User: Which surface of the Schizosaccharomyces pombe large ribosomal subunit protein mL67 (mhr1) does this antibody Fv cover?

Target: MLEKNKYLYIFRHIQTNQVLLSQGNVLKKTALFQLPYPLQKPVAPNGMRPAKLRKDHWVPLLKVEFPNESMFQSVFMQLLNYRKYRSVQPLTSDLLKLPIPVRRRKIMRQEVPNTIADLADILNKEKFPENSVRLQLSDKSDSEYADWPPSVQIDSEEIKLSRGFREKTTVDEAR

Starting Fv: VH: QVTLKESGPTLVKPTQTLTLTCTFSGFSLSTYGVGVAWIRQPPGKALEWLAHIDWDDDKRYYPALKNRLTITKDTSKNQVVLTMTNMDPVDTATYYCARIRYYDASGYFDYWGQGTLVTVSS VL: EIVLTQSPDFQSVTPKEKVTITCRASQSIGSYIHWYQQKPDQYPKLLIKYASQSFSGVPSRFSGSGSGTDFTLTINSLEAEDAATYYCQQYDSLPLTFGQGTKVEIK

A model of the two together, with the target as the first chain:
Amino acid sequence: MLEKNKYLYIFRHIQTNQVLLSQGNVLKKTALFQLPYPLQKPVAPNGMRPAKLRKDHWVPLLKVEFPNESMFQSVFMQLLNYRKYRSVQPLTSDLLKLPIPVRRRKIMRQEVPNTIADLADILNKEKFPENSVRLQLSDKSDSEYADWPPSVQIDSEEIKLSRGFREKTTVDEAR
Amino acid sequence: QVTLKESGPTLVKPTQTLTLTCTFSGFSLSTYGVGVAWIRQPPGKALEWLAHIDWDDDKRYYPALKNRLTITKDTSKNQVVLTMTNMDPVDTATYYCARIRYYDASGYFDYWGQGTLVTVSS
Amino acid sequence: EIVLTQSPDFQSVTPKEKVTITCRASQSIGSYIHWYQQKPDQYPKLLIKYASQSFSGVPSRFSGSGSGTDFTLTINSLEAEDAATYYCQQYDSLPLTFGQGTKVEIK
Repeated sequence: MLEKNKYLYIFRHIQTNQVLLSQGNVLKKTALFQLPYPLQKPVAPNGMRPAKLRKDHWVPLLKVEFPNESMFQSVFMQLLNYRKYRSVQPLTSDLLKLPIPVRRRKIMRQEVPNTIADLADILNKEKFPENSVRLQLSDKSDSEYADWPPSVQIDSEEIKLSRGFREKTTVDEAR
Repeated sequence: QVTLKESGPTLVKPTQTLTLTCTFSGFSLSTYGVGVAWIRQPPGKALEWLAHIDWDDDKRYYPALKNRLTITKDTSKNQVVLTMTNMDPVDTATYYCARIRYYDASGYFDYWGQGTLVTVSS
Repeated sequence: EIVLTQSPDFQSVTPKEKVTITCRASQSIGSYIHWYQQKPDQYPKLLIKYASQSFSGVPSRFSGSGSGTDFTLTINSLEAEDAATYYCQQYDSLPLTFGQGTKVEIK
């Protein structure tokens, strides 16, 4: 494909609330490398080894349309850096006091709000023109996780789930 | 446009119960990842966290004062109330309410009220 | 309970000079420390979150660094309006605690 991508797609795991960032509306198996790598065997408390992609376990969380590919690439790389920064931080002492299964669930449930807050922080620091960034959510209440700059236009329509791993495309919606 | 404002008595006698109300606007306590905290500052001294209540009604108190403190919220009125029993002159301080914002399992106070001085004396 | 010890308690600094304030935690707290500015007779205002992340609207002359037990707030070139008391605060574990404060004034 010769067209330059200007769309960010974020997926959420239906059970764990873990998050994957994608340049396309279909997740590739290589996206699983974004998940924490286990420190020891068996699986570490907050980590999961990369596994086969279960397409029916990942649903759309949000989609962002940027003015151009350069802005998309900048924001995408910054989001990855925010996640990396968090992954190298030691856990809080209060988290470490929890039993491992409880701790793991609590850490994973923070991924959705943390990612949305990261996106908003990046967009608040960028100097994009007013209403130049279109945000569409699967659940509009998720926009409440953060304060959005004037550059962001939140779409009134929610993303419709079409099937498992794939978002509904313009062709699919025409049906 | 997040604002918070403290209200309540400015003079309390020893042994009485203090009730302070935080009225806020520009956010709701139904919003994930926020809460409202009470923090006090005795004249010329450091800040001391007392309690906070989160969007999911989770309540936390400074352990040494837990038996004297009660924090509640009224989401429909955008209010948080702190009750502190058995007031003593050492409790004389400016009392602030502040919004706590959570990120990555930790929290910080991004918006504060102007504070209200509470004096405890006979 | 985590004790935060700030140094120095007081600093008188020539305008345009660099100000360095340290905060030492009694145990490792990762990067879970936040910095506040309180000007005379005002409520505190957030400057730095998570050791090094500037809060929205904070001038670029303010920066933070450190991890573990030793943290630093730096004002690269002191301005007159920066005269204030500065506090660090941790939320690695409850109870939430603040440092005792560092007062900075213009020489």

Advisor: A largely helical surface spanning Tyr82 to Leu95, Arg109 to Lys125 and Ser141 to Asp147. Antibody residues are marked VH or VL, unmarked ones are the target's, and numbering runs sequentially along each chain. All structures and binding effects here are computed, not measured.

User: VH Tyr103 hydrogen-bonds to Arg86 and Asp118, while VH Ala105 touches Leu95 and Gln110. Tell me what VH Y103W/A105S does to affinity.

Advisor: It leaves predicted affinity about unchanged, so the start remains the incumbent. The tryptophan keeps the Asp118 bond, loses the Arg86 bond and meets Tyr85; the serine bonds to Gln110. Gains and losses may cancel.

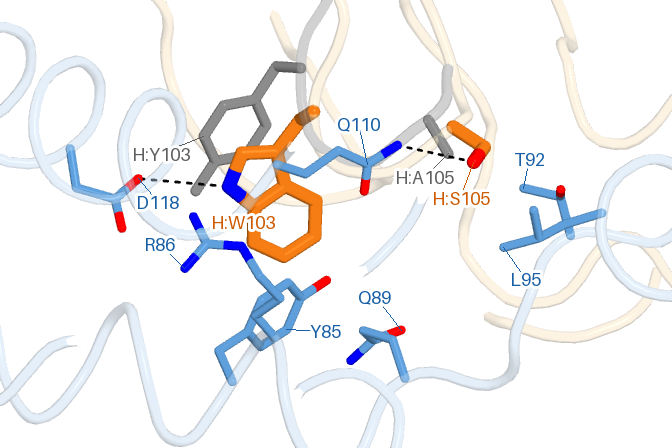
VH Y103W/A105S near Arg86, Gln110 and Asp118, with old side chains gray, new ones orange and target residues blue. Throughout, dashed lines are the polar contacts of just the one model drawn; the text goes by what most predictions agree on, which may be fewer bonds.

User: VH Tyr32 rests against Pro113 and Tyr145; VH Asp104 contacts Arg86 and Asn114. Would you expect VH Y32M/D104L to loosen the hold?

Advisor: No, the predicted hold tightens, and this becomes the incumbent. The methionine adds Arg109 and a backbone bond to Tyr145, while the leucine lies against Arg86 and Gln89. Extra packing at either position may help.

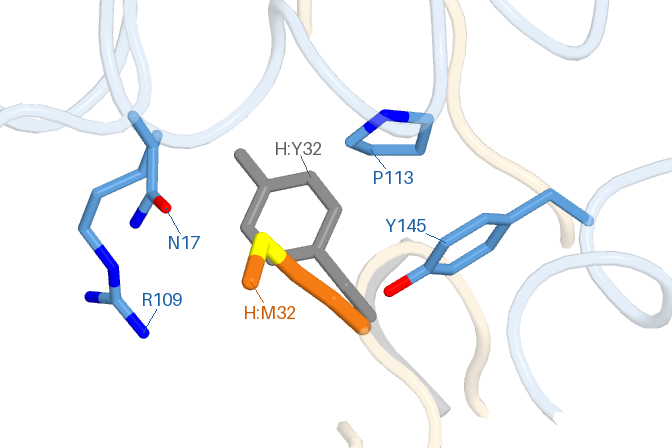
VH Y32M near Arg109, Pro113 and Tyr145, with the old binder overlaid on the new pose.

User: Alongside those contacts, VH Ala105 touches Leu95. Does VH M32Y/L104E/A105S outperform the incumbent?

Advisor: Yes, by a large predicted margin, and all three substitutions carry forward. The glutamate forms a salt bridge with Arg86 and hydrogen bonds with Asn114, the serine bonds to Gln110, and the tyrosine keeps the methionine's packing partners. Matching these polar target residues plausibly helps, though no substitution is isolated.

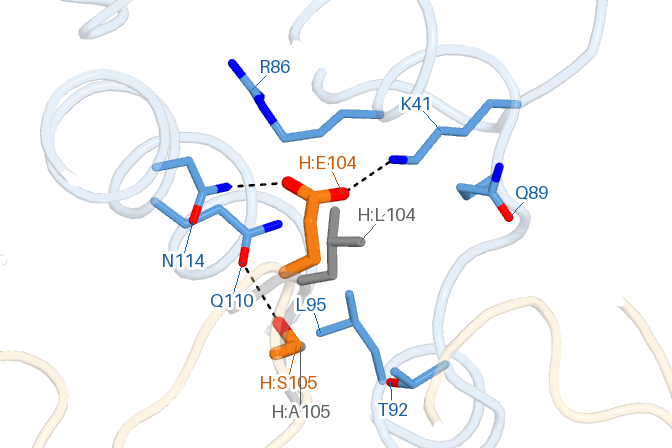
VH L104E/A105S near Arg86, Gln110 and Asn114.

User: VH Glu104 holds Arg86 and Asn114, whereas VH Ile100 has no stable contact. Does VH I100L/E104D improve recognition?

Advisor: No, predicted recognition is essentially unaffected, and the incumbent stays. The leucine finds no partner, and the shorter aspartate loses the Arg86 salt bridge. A new bridge from VH Arg101 to Asp147 may compensate.

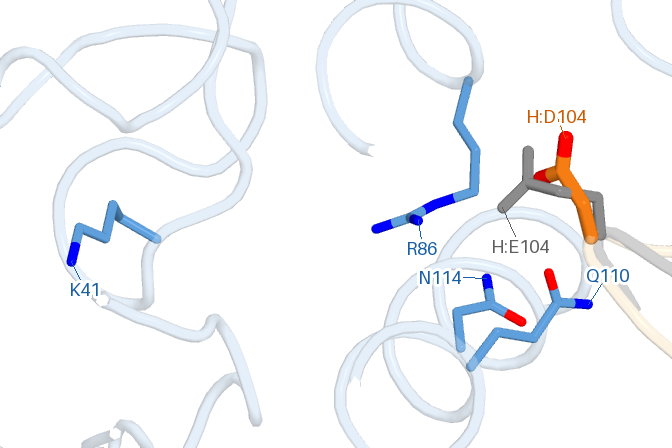
VH E104D near Arg86 and Asn114.

User: VH Arg101 bonds to the backbones of Glu144 and Tyr145. Does VH R101F bind more tightly or more loosely?

Advisor: Neither; it is predicted to bind about as well and is not kept. The pose shifts, with the ring against Pro113, Ala117 and Tyr145. Nonpolar packing may offset the lost polar bonds.

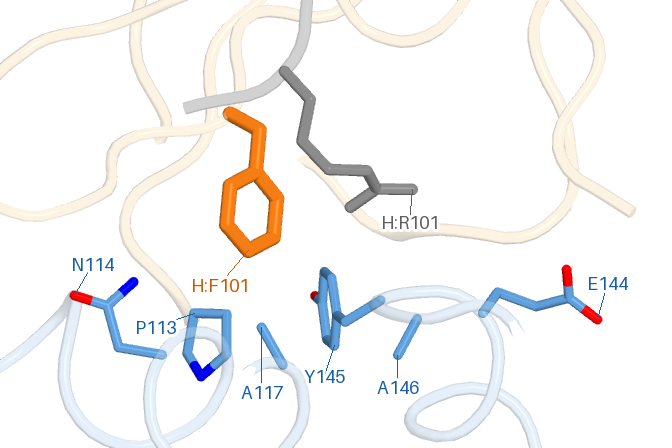
VH R101F near Pro113, Ala117 and Tyr145.

User: VH Ser106 grazes Thr92, and VH Glu104 pairs with Arg86. What does VH E104D/S106G do to affinity?

Advisor: It lowers predicted affinity sharply, so the incumbent stands. No reliable pose emerges, leaving no contacts to interpret. Glycine might make the loop too flexible, but that is conjecture.

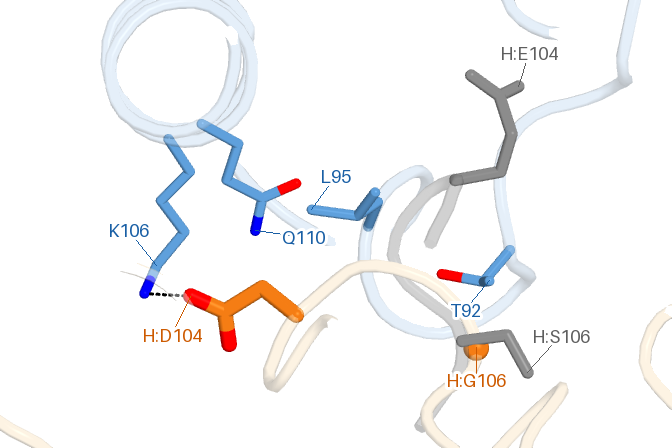
VH E104D/S106G near Thr92, Leu95 and Gln110, with the old binder overlaid on the new pose.

User: VH Thr31 hydrogen-bonds to Glu144. Would you expect VH T31K/E104D, which also shortens Arg86's partner, to loosen the hold?

Advisor: Yes, the modelled hold loosens greatly, and the pair is dropped. The aspartate still bridges to Arg86, but the pose shifts and the lysine pairs with Asp139 and Asp142. That rearrangement may be the cost.

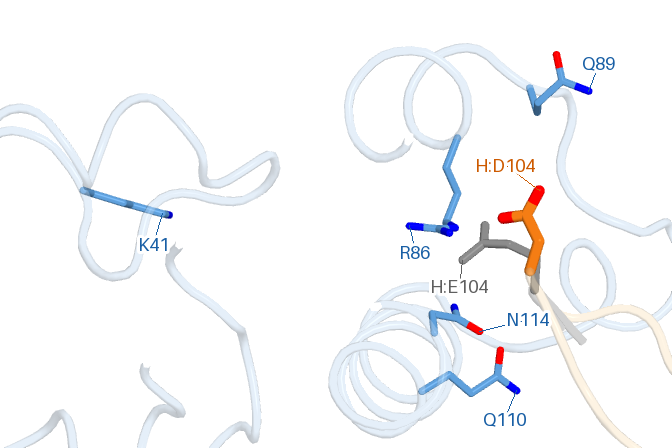
VH E104D near Arg86, Gln89 and Asn114.

User: VL Phe55 brushes Asp147, and VH Glu104 still holds Arg86 and Asn114. Does VH E104D with VL F55Y outperform the incumbent?

Advisor: Yes, slightly, in the prediction, and it takes over. The tyrosine has no lasting contact, and the aspartate gives up the Arg86 bridge. Gains elsewhere may account for the edge, including VH Arg101 with Asp147 and VL Ser54 with Lys125.

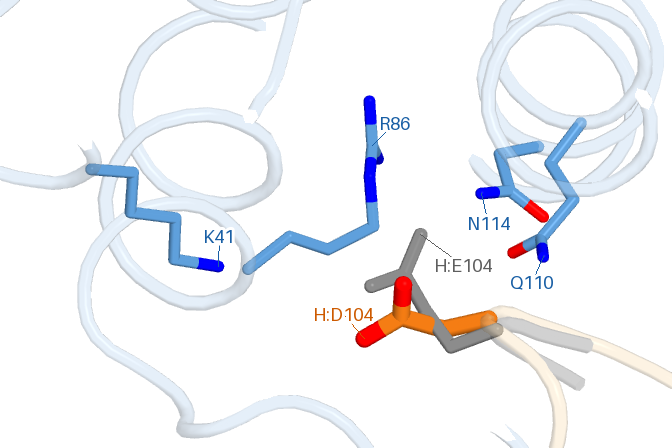
VH E104D near Arg86, Gln110 and Asn114.

User: VH Thr31 touches Glu144, VL Ser31 bonds to Tyr85 and Gln89, and VL Gln53 skims Tyr82, Tyr85 and Lys125. VH Asp54 and VL Tyr55 lack stable partners. Does VH T31R/D54Y with VL S31Y/Q53R/Y55F improve recognition?

Advisor: Yes, predicted recognition improves, and all five carry forward. VH Arg31 bridges to Glu144, VL Arg53 bridges to Asp118 and bonds to Tyr82's backbone, and VL Tyr31 lies against Tyr85 and Gln89. The other two remain unengaged. Complementing the target's acids probably helps, but the credit belongs to the group.

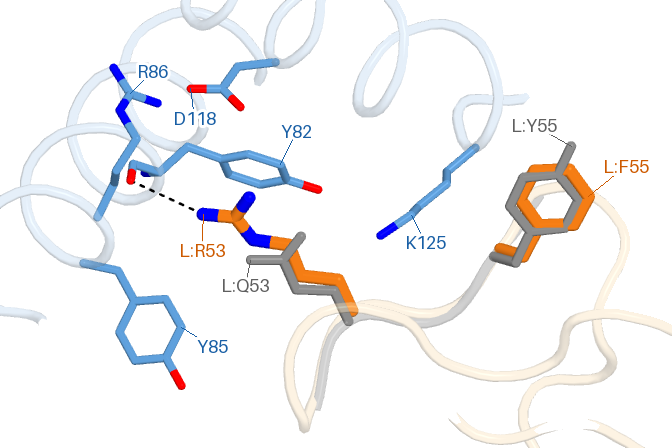
VL Q53R/Y55F near Tyr82, Asp118 and Lys125.

User: VH Arg31 now pairs with Glu144, and VH Tyr102 bonds to Gln110. Does VH R31K/Y102L bind more tightly or more loosely?

Advisor: About equally, by prediction, so the incumbent stays. The lysine preserves the bridge, while the leucine loses Gln110. That contact may be dispensable, or offset by VH Arg101 regaining Asp147.

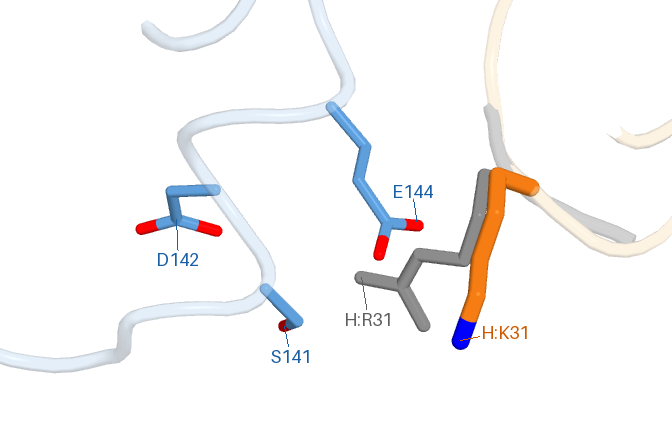
VH R31K near Ser141, Asp142 and Glu144.

User: VH Ser28 and VH Ile100 have no regular partners, while VH Arg31 has Glu144. Tell me what VH S28R/R31K/I100L does to affinity.

Advisor: Computed affinity hardly moves, and nothing is kept. The lysine again bridges to Glu144 and the other two stay unengaged, which probably explains the tie.

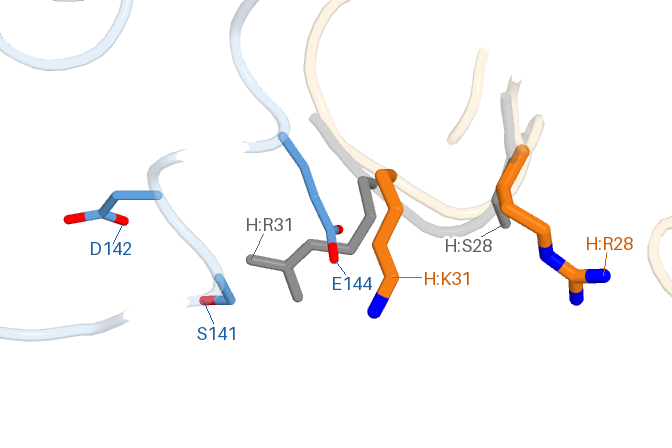
VH S28R/R31K with Ser141, Asp142 and Glu144.

User: VH Tyr108 makes no persistent contact. Would you expect VH R31K/Y108W, again changing Glu144's partner, to loosen the hold?

Advisor: Yes, it is predicted to loosen, and the incumbent remains. The lysine keeps the bridge and the tryptophan finds no partner, but VH Arg101 loses its bond to Tyr145's backbone. Since the previous two steps tolerate the lysine, the bulkier ring may be disturbing the loop.

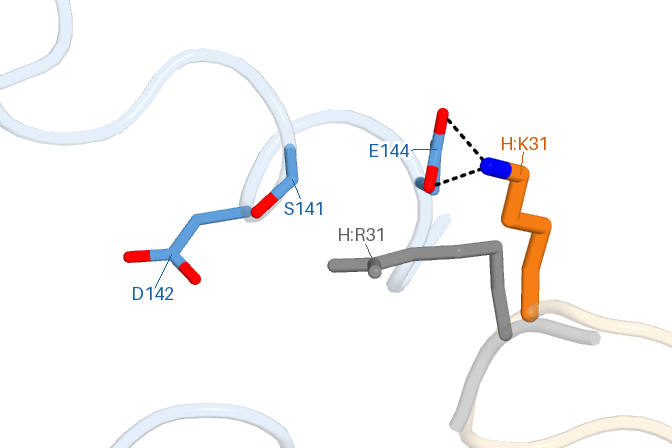
VH R31K near Asp142 and Glu144.

User: VL Tyr91 lightly touches Thr92 and Asp94, VH Arg31 holds Glu144, and VH Ile100 is unengaged. Does VH R31K/I100L with VL Y91W improve recognition?

Advisor: No, modelled recognition is about the same, leaving the incumbent in place. The lysine touches Glu144 without bridging, the leucine stays unengaged, and the tryptophan only grazes Thr92. VH Arg101 loses its Tyr145 bond here too, so that loss alone cannot explain the previous step.

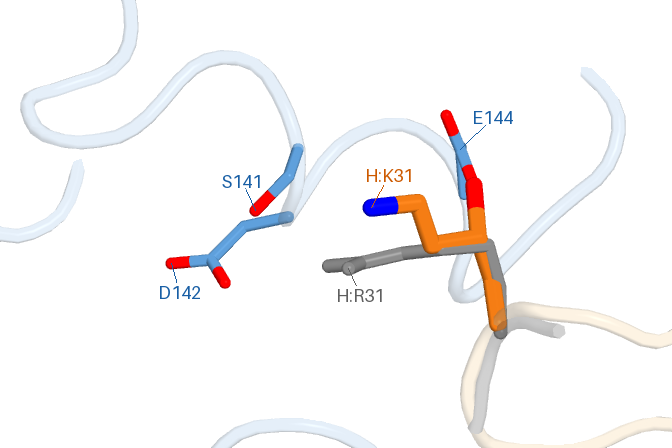
VH R31K near Ser141 and Glu144.

User: VH Tyr32 sits against Pro113 and Tyr145; VH Asp104 touches Arg86 and bonds through its backbone to Gln110 and Asn114. Does VH Y32E/D104Q bind more tightly or more loosely?

Advisor: Far more loosely, by prediction, and it is discarded. The glutamate bridges to Arg109 but leaves Pro113; the glutamine bonds to Arg86's backbone but loses Asn114. Since an earlier improved design also lacks that Asn114 bond, lost nonpolar packing is a plausible cause, though the substitutions are not separated.

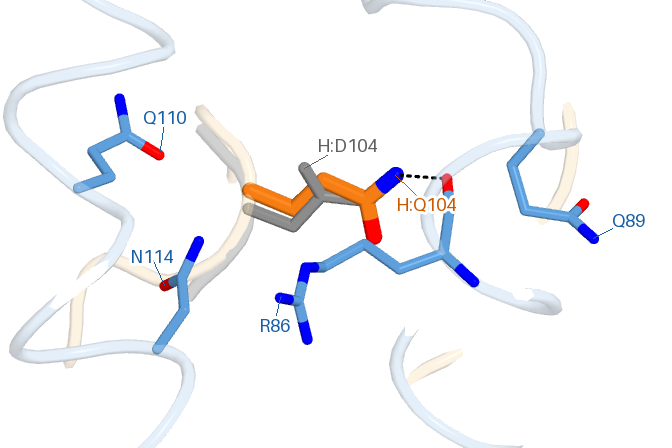
VH D104Q near Arg86, Gln110 and Asn114.

User: Which design comes out best?

Advisor: The one from the five-substitution step, predicted to bind far better than the start. Its net changes are VH T31R/D54Y/A105S and VL S31Y/Q53R.

Final Fv: VH: QVTLKESGPTLVKPTQTLTLTCTFSGFSLSRYGVGVAWIRQPPGKALEWLAHIYWDDDKRYYPALKNRLTITKDTSKNQVVLTMTNMDPVDTATYYCARIRYYDSSGYFDYWGQGTLVTVSS VL: EIVLTQSPDFQSVTPKEKVTITCRASQSIGYYIHWYQQKPDQYPKLLIKYASRSFSGVPSRFSGSGSGTDFTLTINSLEAEDAATYYCQQYDSLPLTFGQGTKVEIK

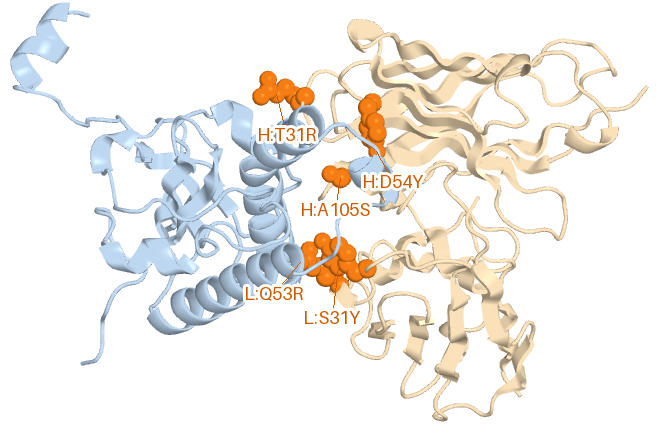
The final complex, with the target pale blue, the binder pale orange and side chains that differ from the start as orange spheres.

User: What does this target want from a binder?

Advisor: The predictions favor positive side chains facing its acids: VH Arg31 at Glu144, VH Arg99 at Asp147, VL Arg53 at Asp118 and VL Lys49 at Asp121. Centrally, they favor an aromatic at VH 103 against Arg86, serine at VH 105 for Gln110, and tyrosine or methionine at VH 32 against Pro113 and Tyr145. VL Tyr31, VL Tyr32 and VL Asp92 cover the stretch from Tyr85 to Asp94. VH 104 accepts aspartate, glutamate or leucine depending on context, so its salt bridge appears optional.

They disfavor the VH combinations Y32E/D104Q, E104D/S106G, R31K/Y108W and T31K/E104D, although lysine at VH 31 is tolerated in a later background. Most of these preferences are inferred from grouped substitutions, and a new salt bridge alone does not ensure tighter predicted binding.